# Side-chain changes in a minibinder against a Chitinophaga PKD domain-containing protein

The site on this PKD domain-containing protein from Chitinophaga posed a problem of mixed chemistry. Its strands and loops placed nonpolar side chains close to positive charges and exposed backbone groups, so a binder had to cover the first without leaving the others short of partners.

Target sequence: MKQVSLLLFLLLSACGKSERQDVDCPGESNAVKFDYVTDPANSRKVDYTISYTGDISITSITFDYGDGKTESLSVLTGSHTYAQPGVYIVKATLTLQNSTGVICAITPAKRVTIF

Starting binder sequence: DLLRQIMVMKLFLRIHREALELVERLIDYIDPKVMADYIRDELDQLEQAERGIRSGNIVVPEEDKEEILRQIRTFKRRFKELLKRAEESQ

The predicted pose of the binder on its target:
Amino acid sequence: MKQVSLLLFLLLSACGKSERQDVDCPGESNAVKFDYVTDPANSRKVDYTISYTGDISITSITFDYGDGKTESLSVLTGSHTYAQPGVYIVKATLTLQNSTGVICAITPAKRVTIF
Amino acid sequence: DLLRQIMVMKLFLRIHREALELVERLIDYIDPKVMADYIRDELDQLEQAERGIRSGNIVVPEEDKEEILRQIRTFKRRFKELLKRAEESQ
């Protein structure tokens, strides 16, 4: 068991060359805008929108709504209805991959108050 | 329920009051573009809350409604003044 775990770790390290390890995307943070609109008929429903103006391909988007619920999507919008009023930290993780195969992530966040 | 909604409204007002005080102390020390973006976000939240209270989408105790709206309008006015300062510093 320990030998299998060590071997698996070594294989993951070899497949995850430094270029394929997660890297920060500092220049891409300026290309991302994370907005939201509370539903005018339901104060617990929020429509989240990501705008991305950069040139790198987005391979996945994961919303963390701050209430323990997450959602992985292939679109730039998420809609969520909260069960309880509260103050939530909402995060959207964009996974990007450039033309050379380098993978990086951007995680914009918002403080959202639900009444 | 109603108790939780009251607690969240009180927290919302406290957060914005403290944010105003912090921005007033820090506005000359932070990048004006960063500061303006922050203030615009706080204004958007205050505007959404104000619309929700007026429409009935956000329920508040009737005896508190006028005071809550007055506080929100005051926060909006002060944030707008600070936004103008940040924009003029760009």

All structures, and the direction of every change in binding, were computational predictions that no measurement confirmed.

In the starting model, binder helix 1 laid R4, Q5, V8, M9, L11 and F12 across target Q84–V87, T113 and F115. On helix 2, D41 and E42 formed salt bridges with target K110 and R111, respectively, while Q45 and Q48 lay against target Y36. A binder loop brought N57 to target D39–S43 and I58 to target F115. Each design was built on and compared with the best so far, termed the reference, which was initially the starting binder.

## R4V/I58L

R4V/I58L ranked worse than the reference. Binder V4 still touched target P85 but lacked arginine's hydrogen bond to Q84, while L58 stayed on target F115. The pose shifted and binder N57 lost part of its hold on the target loop, an effect that either change could have caused.

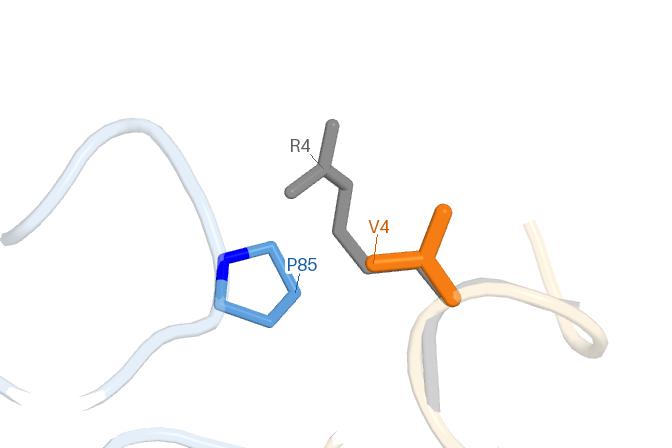
R4V beside target P85, with the old binder overlaid on the new pose (old side chain gray, new side chain orange, target residues blue). These views use one predicted model apiece and draw its polar contacts as dashes; the description keeps to bonds found in a majority of the models.

## V8L/F12L

V8L/F12L was predicted to be strongly deleterious. Both leucines kept the earlier target partners: P85, G86 and F115 for position 8, and T113 and F115 for position 12. However, the binder moved and its N57 lost contacts, suggesting that shape mattered here as well as hydrophobicity.

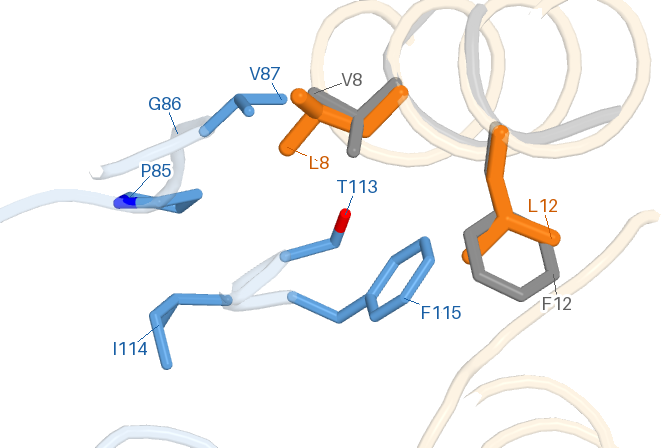
V8L/F12L near target P85, G86, T113 and F115, with the old binder overlaid on the new pose.

## L11V/F12V

L11V/F12V was expected to reduce affinity greatly. Binder V11 scarcely reached target V87, which leucine had covered, and V12 offered target T113 and F115 less surface than phenylalanine. Binder Q48 and N57 also lost hydrogen bonds to the target backbone. The smaller side chains probably underfilled the interface.

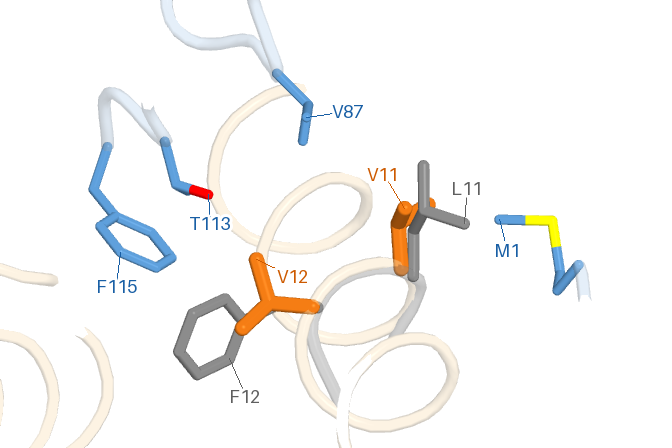
L11V/F12V near target V87, T113 and F115, with the old binder overlaid on the new pose.

## Q5F/I15Q/N57L

The Q5F/I15Q/N57L design ranked worse. In a shifted pose, binder position 5 moved from target P85 to F115, and Q15 leaned on target R111, whose side chain lost its hydrogen bond with binder Q45. Binder L57 remained against the target loop without asparagine's hydrogen bonds, a plausible source of the decline.

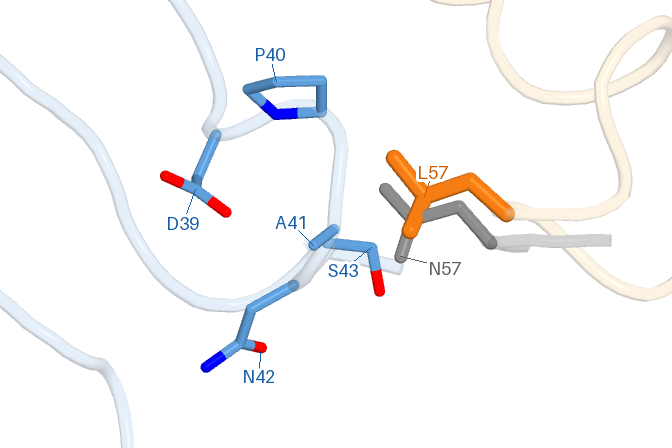
N57L beside target D39–S43.

## R4S/F12N/I58V

R4S/F12N/I58V was predicted to be damaging. Binder S4 lost target Q84, V58 retained target F115, and N12 kept phenylalanine's partners while adding a hydrogen bond to target T113. That bond apparently did not compensate for the smaller side chains and the contacts lost by binder N57.

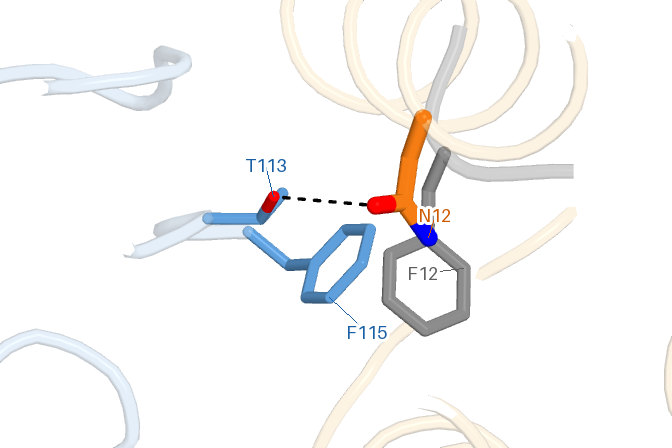
F12N beside target T113 and F115.

## R4L/E81K/K84R

R4L/E81K/K84R was expected to enhance affinity and became the reference. Binder L4 gave up the hydrogen bond to target Q84 but still rested on Q84 and P85, and the shifted pose brought binder I15 against target R111. Binder positions 81 and 84, on helix 3, made no lasting target contact. Leucine may have suited the nonpolar proline ring, although its contribution was not isolated.

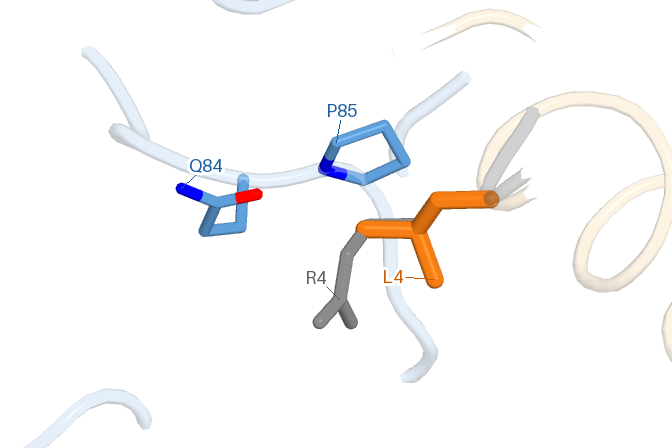
R4L beside target Q84 and P85, with the old binder overlaid on the new pose.

## A19S/L22A/E42K

A19S/L22A/E42K ranked far worse, and the complex could not be modelled reliably. Binder A19 and L22 had lacked stable target contacts, whereas E42 had paired with target R111. Replacing that salt bridge with like charges was a likely cause, though the other changes might have destabilized helix 1.

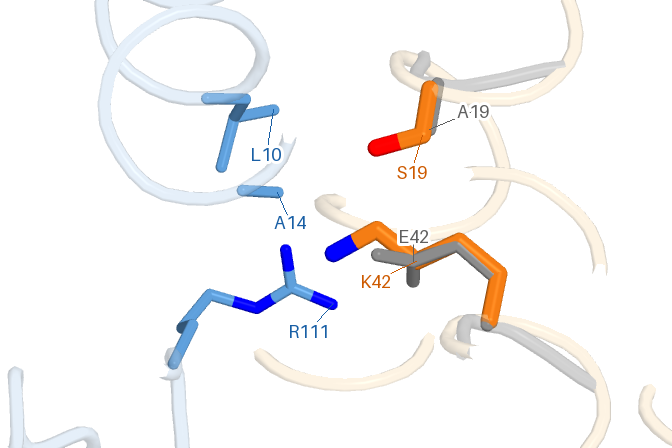
E42K and A19S with target L10, A14 and R111, the variant overlaid on the earlier pose.

## M9L/L22I/D37E

M9L/L22I/D37E was predicted to be deleterious. Binder L9 kept methionine's contact with target F115, I22 newly touched target L8, and position 37 still had no steady partner. Binder N57 lost hydrogen bonds to the target backbone at D39, N42 and S43, so the penalty may have been indirect.

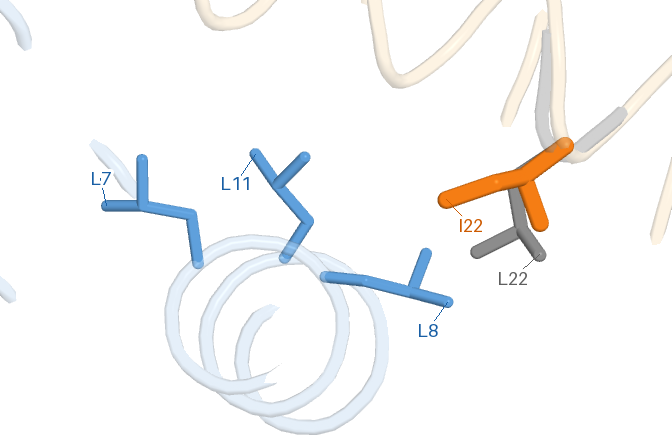
L22I near target L7, L8 and L11.

## L4R/R25S/N57R

Reduced affinity was expected for L4R/R25S/N57R. Binder R4 touched target Q84 and P85, as leucine had, and position 25 remained outside the interface. Binder R57 retained only packing against target P40 and S43, probably because its long side chain could not reproduce asparagine's bonding geometry. Binder Q5 also lost a contact with target F115.

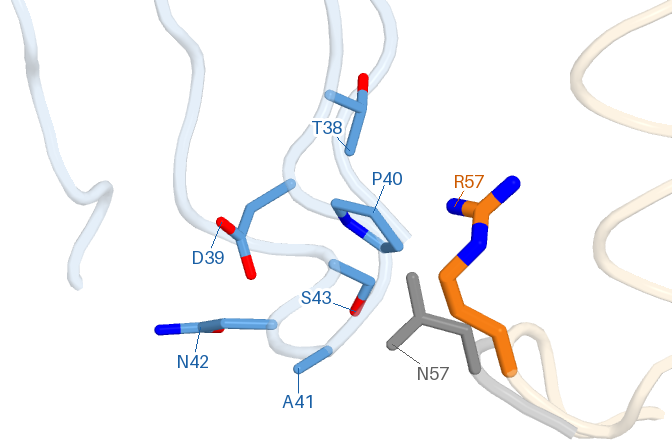
N57R beside target T38–S43.

## D37N/A49V

D37N/A49V was predicted to be beneficial, and both changes were carried forward. On binder helix 2, V49 met target F115 as alanine had, while position 37 still made no steady contact. Valine's extra methyl groups may have covered the ring more fully, but the pose also shifted, and removing the charge at 37 could have contributed.

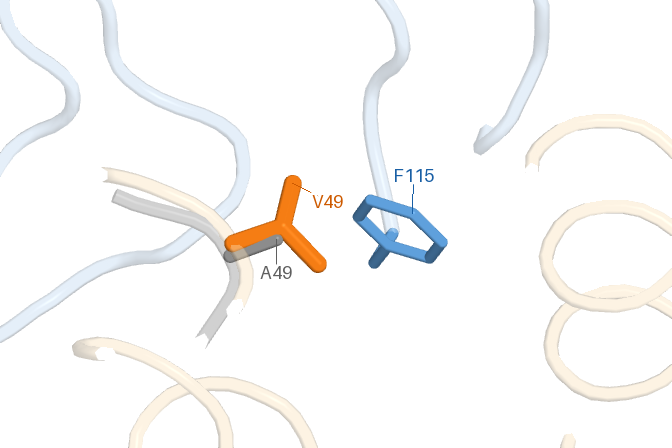
A49V beside target F115.

## D1S/Q45S/P61K

D1S/Q45S/P61K ranked better and became the reference. Binder S45 only grazed target Y36 and lacked glutamine's hydrogen bonds to target R111. In the binder's loops, position 1 lost a marginal contact with target P85 and position 61 remained unengaged. The pose shifted, and the contacts did not explain the gain.

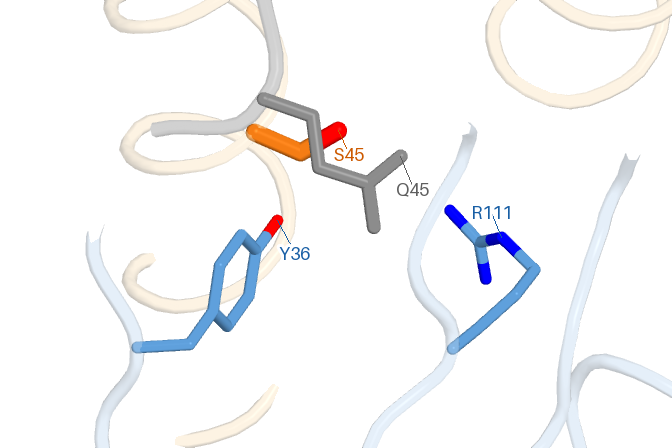
Q45S near target Y36 and R111.

## S45E/N57D/I58Y

S45E/N57D/I58Y was predicted to be severely damaging. In an altered pose, binder E45 gained a salt bridge with target R111 and hydrogen bonds to T113, and Y58 reached target S43 as well as F115. Binder D57, however, almost entirely left the target loop. Aspartate lacks the amide that donates hydrogen bonds to backbone carbonyls, and this loss may have outweighed the new contacts.

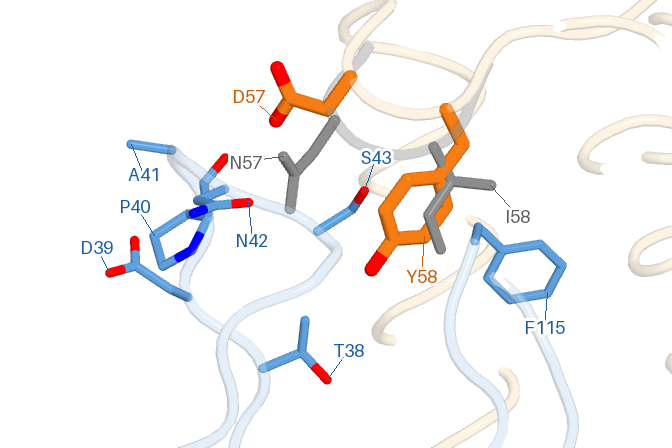
N57D/I58Y near target T38–S43 and F115.

## L4I/Q48H/N57F

The L4I/Q48H/N57F design ranked far worse. As the pose shifted, binder I4 stayed on target P85, and H48 kept the hydrogen bond to the target backbone at Y36 but not T38. Binder F57 lay along the target loop without hydrogen bonding, suggesting that packing was a poor substitute for the amide.

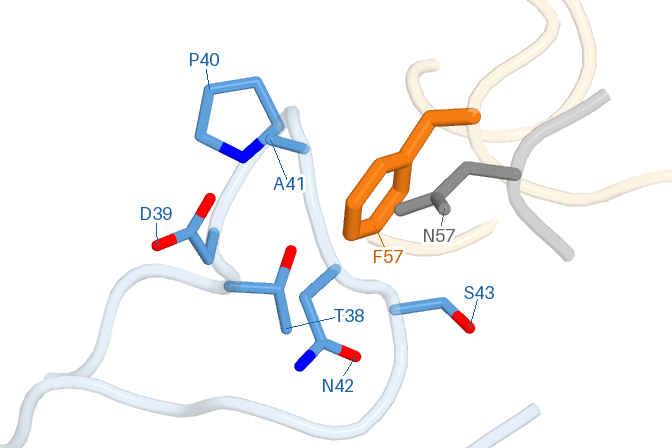
N57F beside target T38–S43.

## L4D/R14L/N57Y

L4D/R14L/N57Y was expected to reduce affinity. Binder D4 placed a charge against target P85, and position 14, previously unengaged, brushed target Q3. Binder Y57 touched target P40 and S43, but its hydroxyl replaced none of asparagine's hydrogen bonds, which probably contributed to the decline.

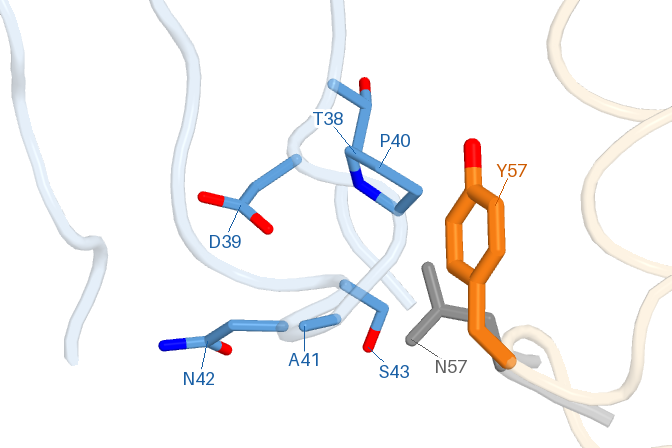
N57Y beside target T38–S43.

## L4I/I15V/D44N

L4I/I15V/D44N ranked worse. Binder position 4 still met target P85, and position 44 still skimmed target Y36. Shortening binder I15 to valine preserved contact with target R111 but removed that with V87, pointing to lost nonpolar packing as a possible cause.

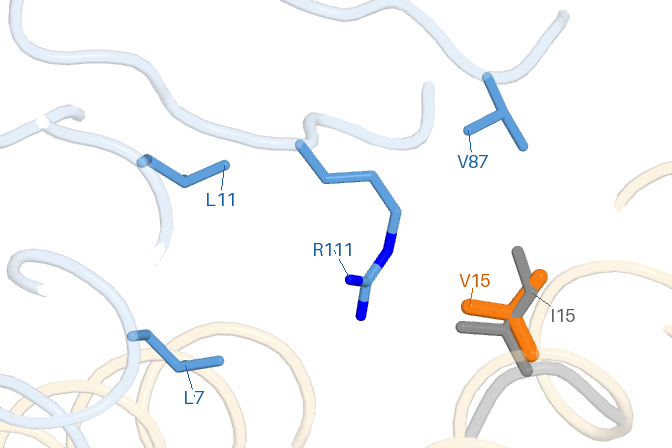
I15V near target V87 and R111.

## L11W/S45F

L11W/S45F was predicted to be highly deleterious and yielded no dependable binding arrangement. Binder L11 had rested on target V87, and S45 had lain at the edge of target Y36. One or both aromatic replacements may have been too bulky, but there were no reliable contacts to confirm this.

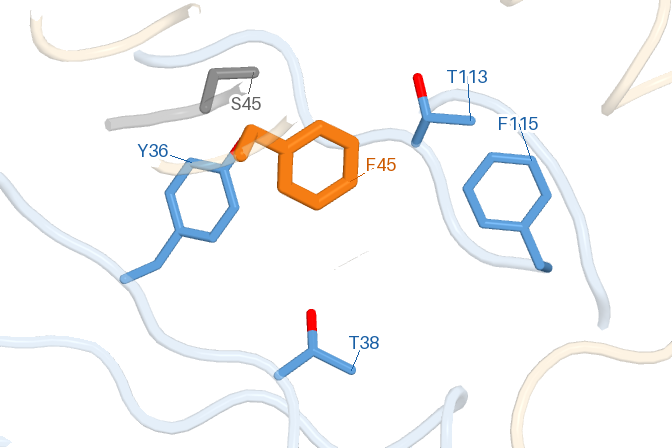
S45F with target Y36, T38, T113 and F115.

## L4W/R14K/E18H

L4W/R14K/E18H was predicted to be neutral, and the reference was retained. Binder W4 took over leucine's contact with target P85 in a shifted pose, while positions 14 and 18 had no steady target partner before or after. Position 4 therefore appeared to have room for a large ring.

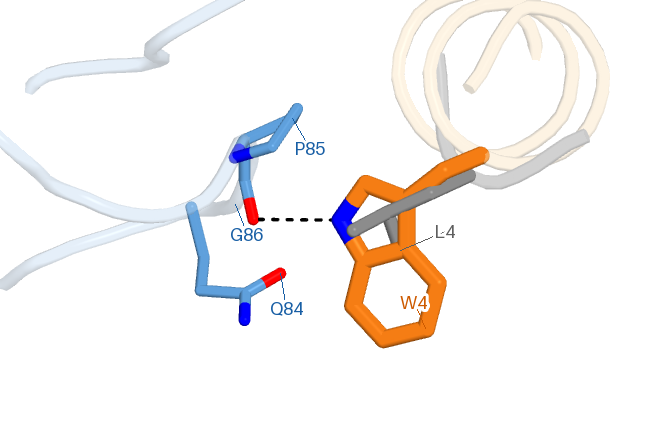
L4W beside target Q84, P85 and G86.

## I15W/Q48L

For I15W/Q48L, a large reduction in affinity was expected. Binder W15 kept target R111 but exchanged V87 for target F9, and L48 touched target Y36 and V37 without glutamine's hydrogen bonds. The pose moved, separating binder L11 from target V87 and binder N57 from target P40. Both crowding and lost polar anchoring were plausible causes.

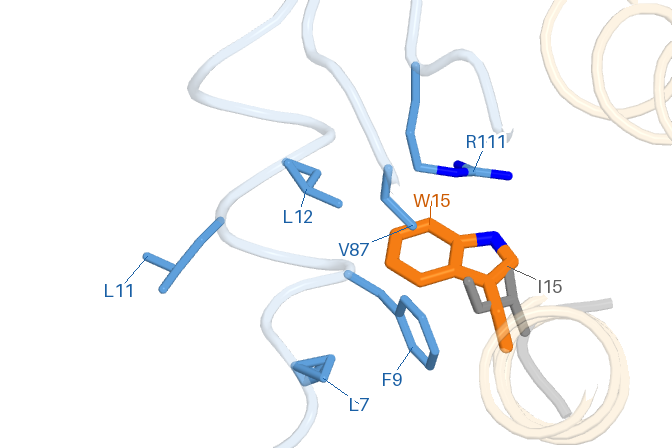
I15W near target F9, V87 and R111.

## R4L/E81K/K84R, D37N/A49V and D1S/Q45S/P61K combined

The best design overall was the reference established by D1S/Q45S/P61K, which carried all three accepted sets of changes. It ranked far better than the starting binder, and its interface was predicted with confidence.

Final binder sequence: SLLLQIMVMKLFLRIHREALELVERLIDYIDPKVMANYIRDELDSLEQVERGIRSGNIVVKEEDKEEILRQIRTFKRRFKKLLRRAEESQ

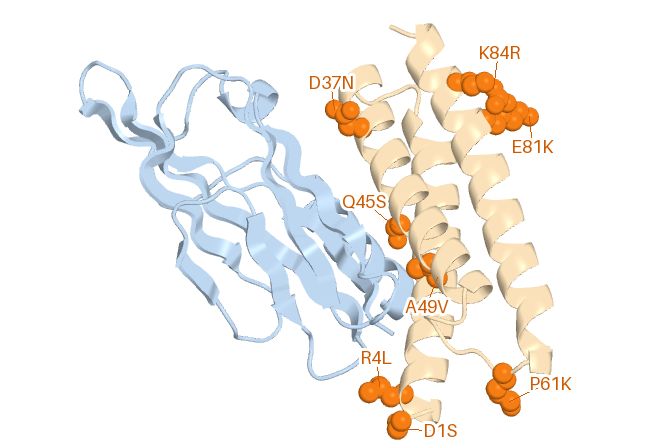
The whole final complex, with the target pale blue, the binder pale orange and side chains differing from the start as orange spheres.

The predictions favored a closely fitted nonpolar face over target P85–V87, T113 and F115, supplied by binder V8, M9, L11, F12, I15, V49 and I58. Binder position 4, against target P85, accommodated leucine or tryptophan. Around this face they favored polar anchors: acidic D41 and E42 opposite target K110 and R111, the Q48 amide on the target backbone at Y36 and T38, and the N57 amide in the target's D39–S43 loop. Every design that replaced N57 lost its hydrogen bonds and ranked worse. Serine sufficed at binder position 45.

Because changes were always combined, these individual preferences remained inferences. With that limit, the predictions favored avoiding smaller or much bulkier residues at binder positions 11 and 15, loss of the aromatic ring at 12, a positive charge at 42, and replacement of the amides at 48 and 57, even where a design gained contacts elsewhere.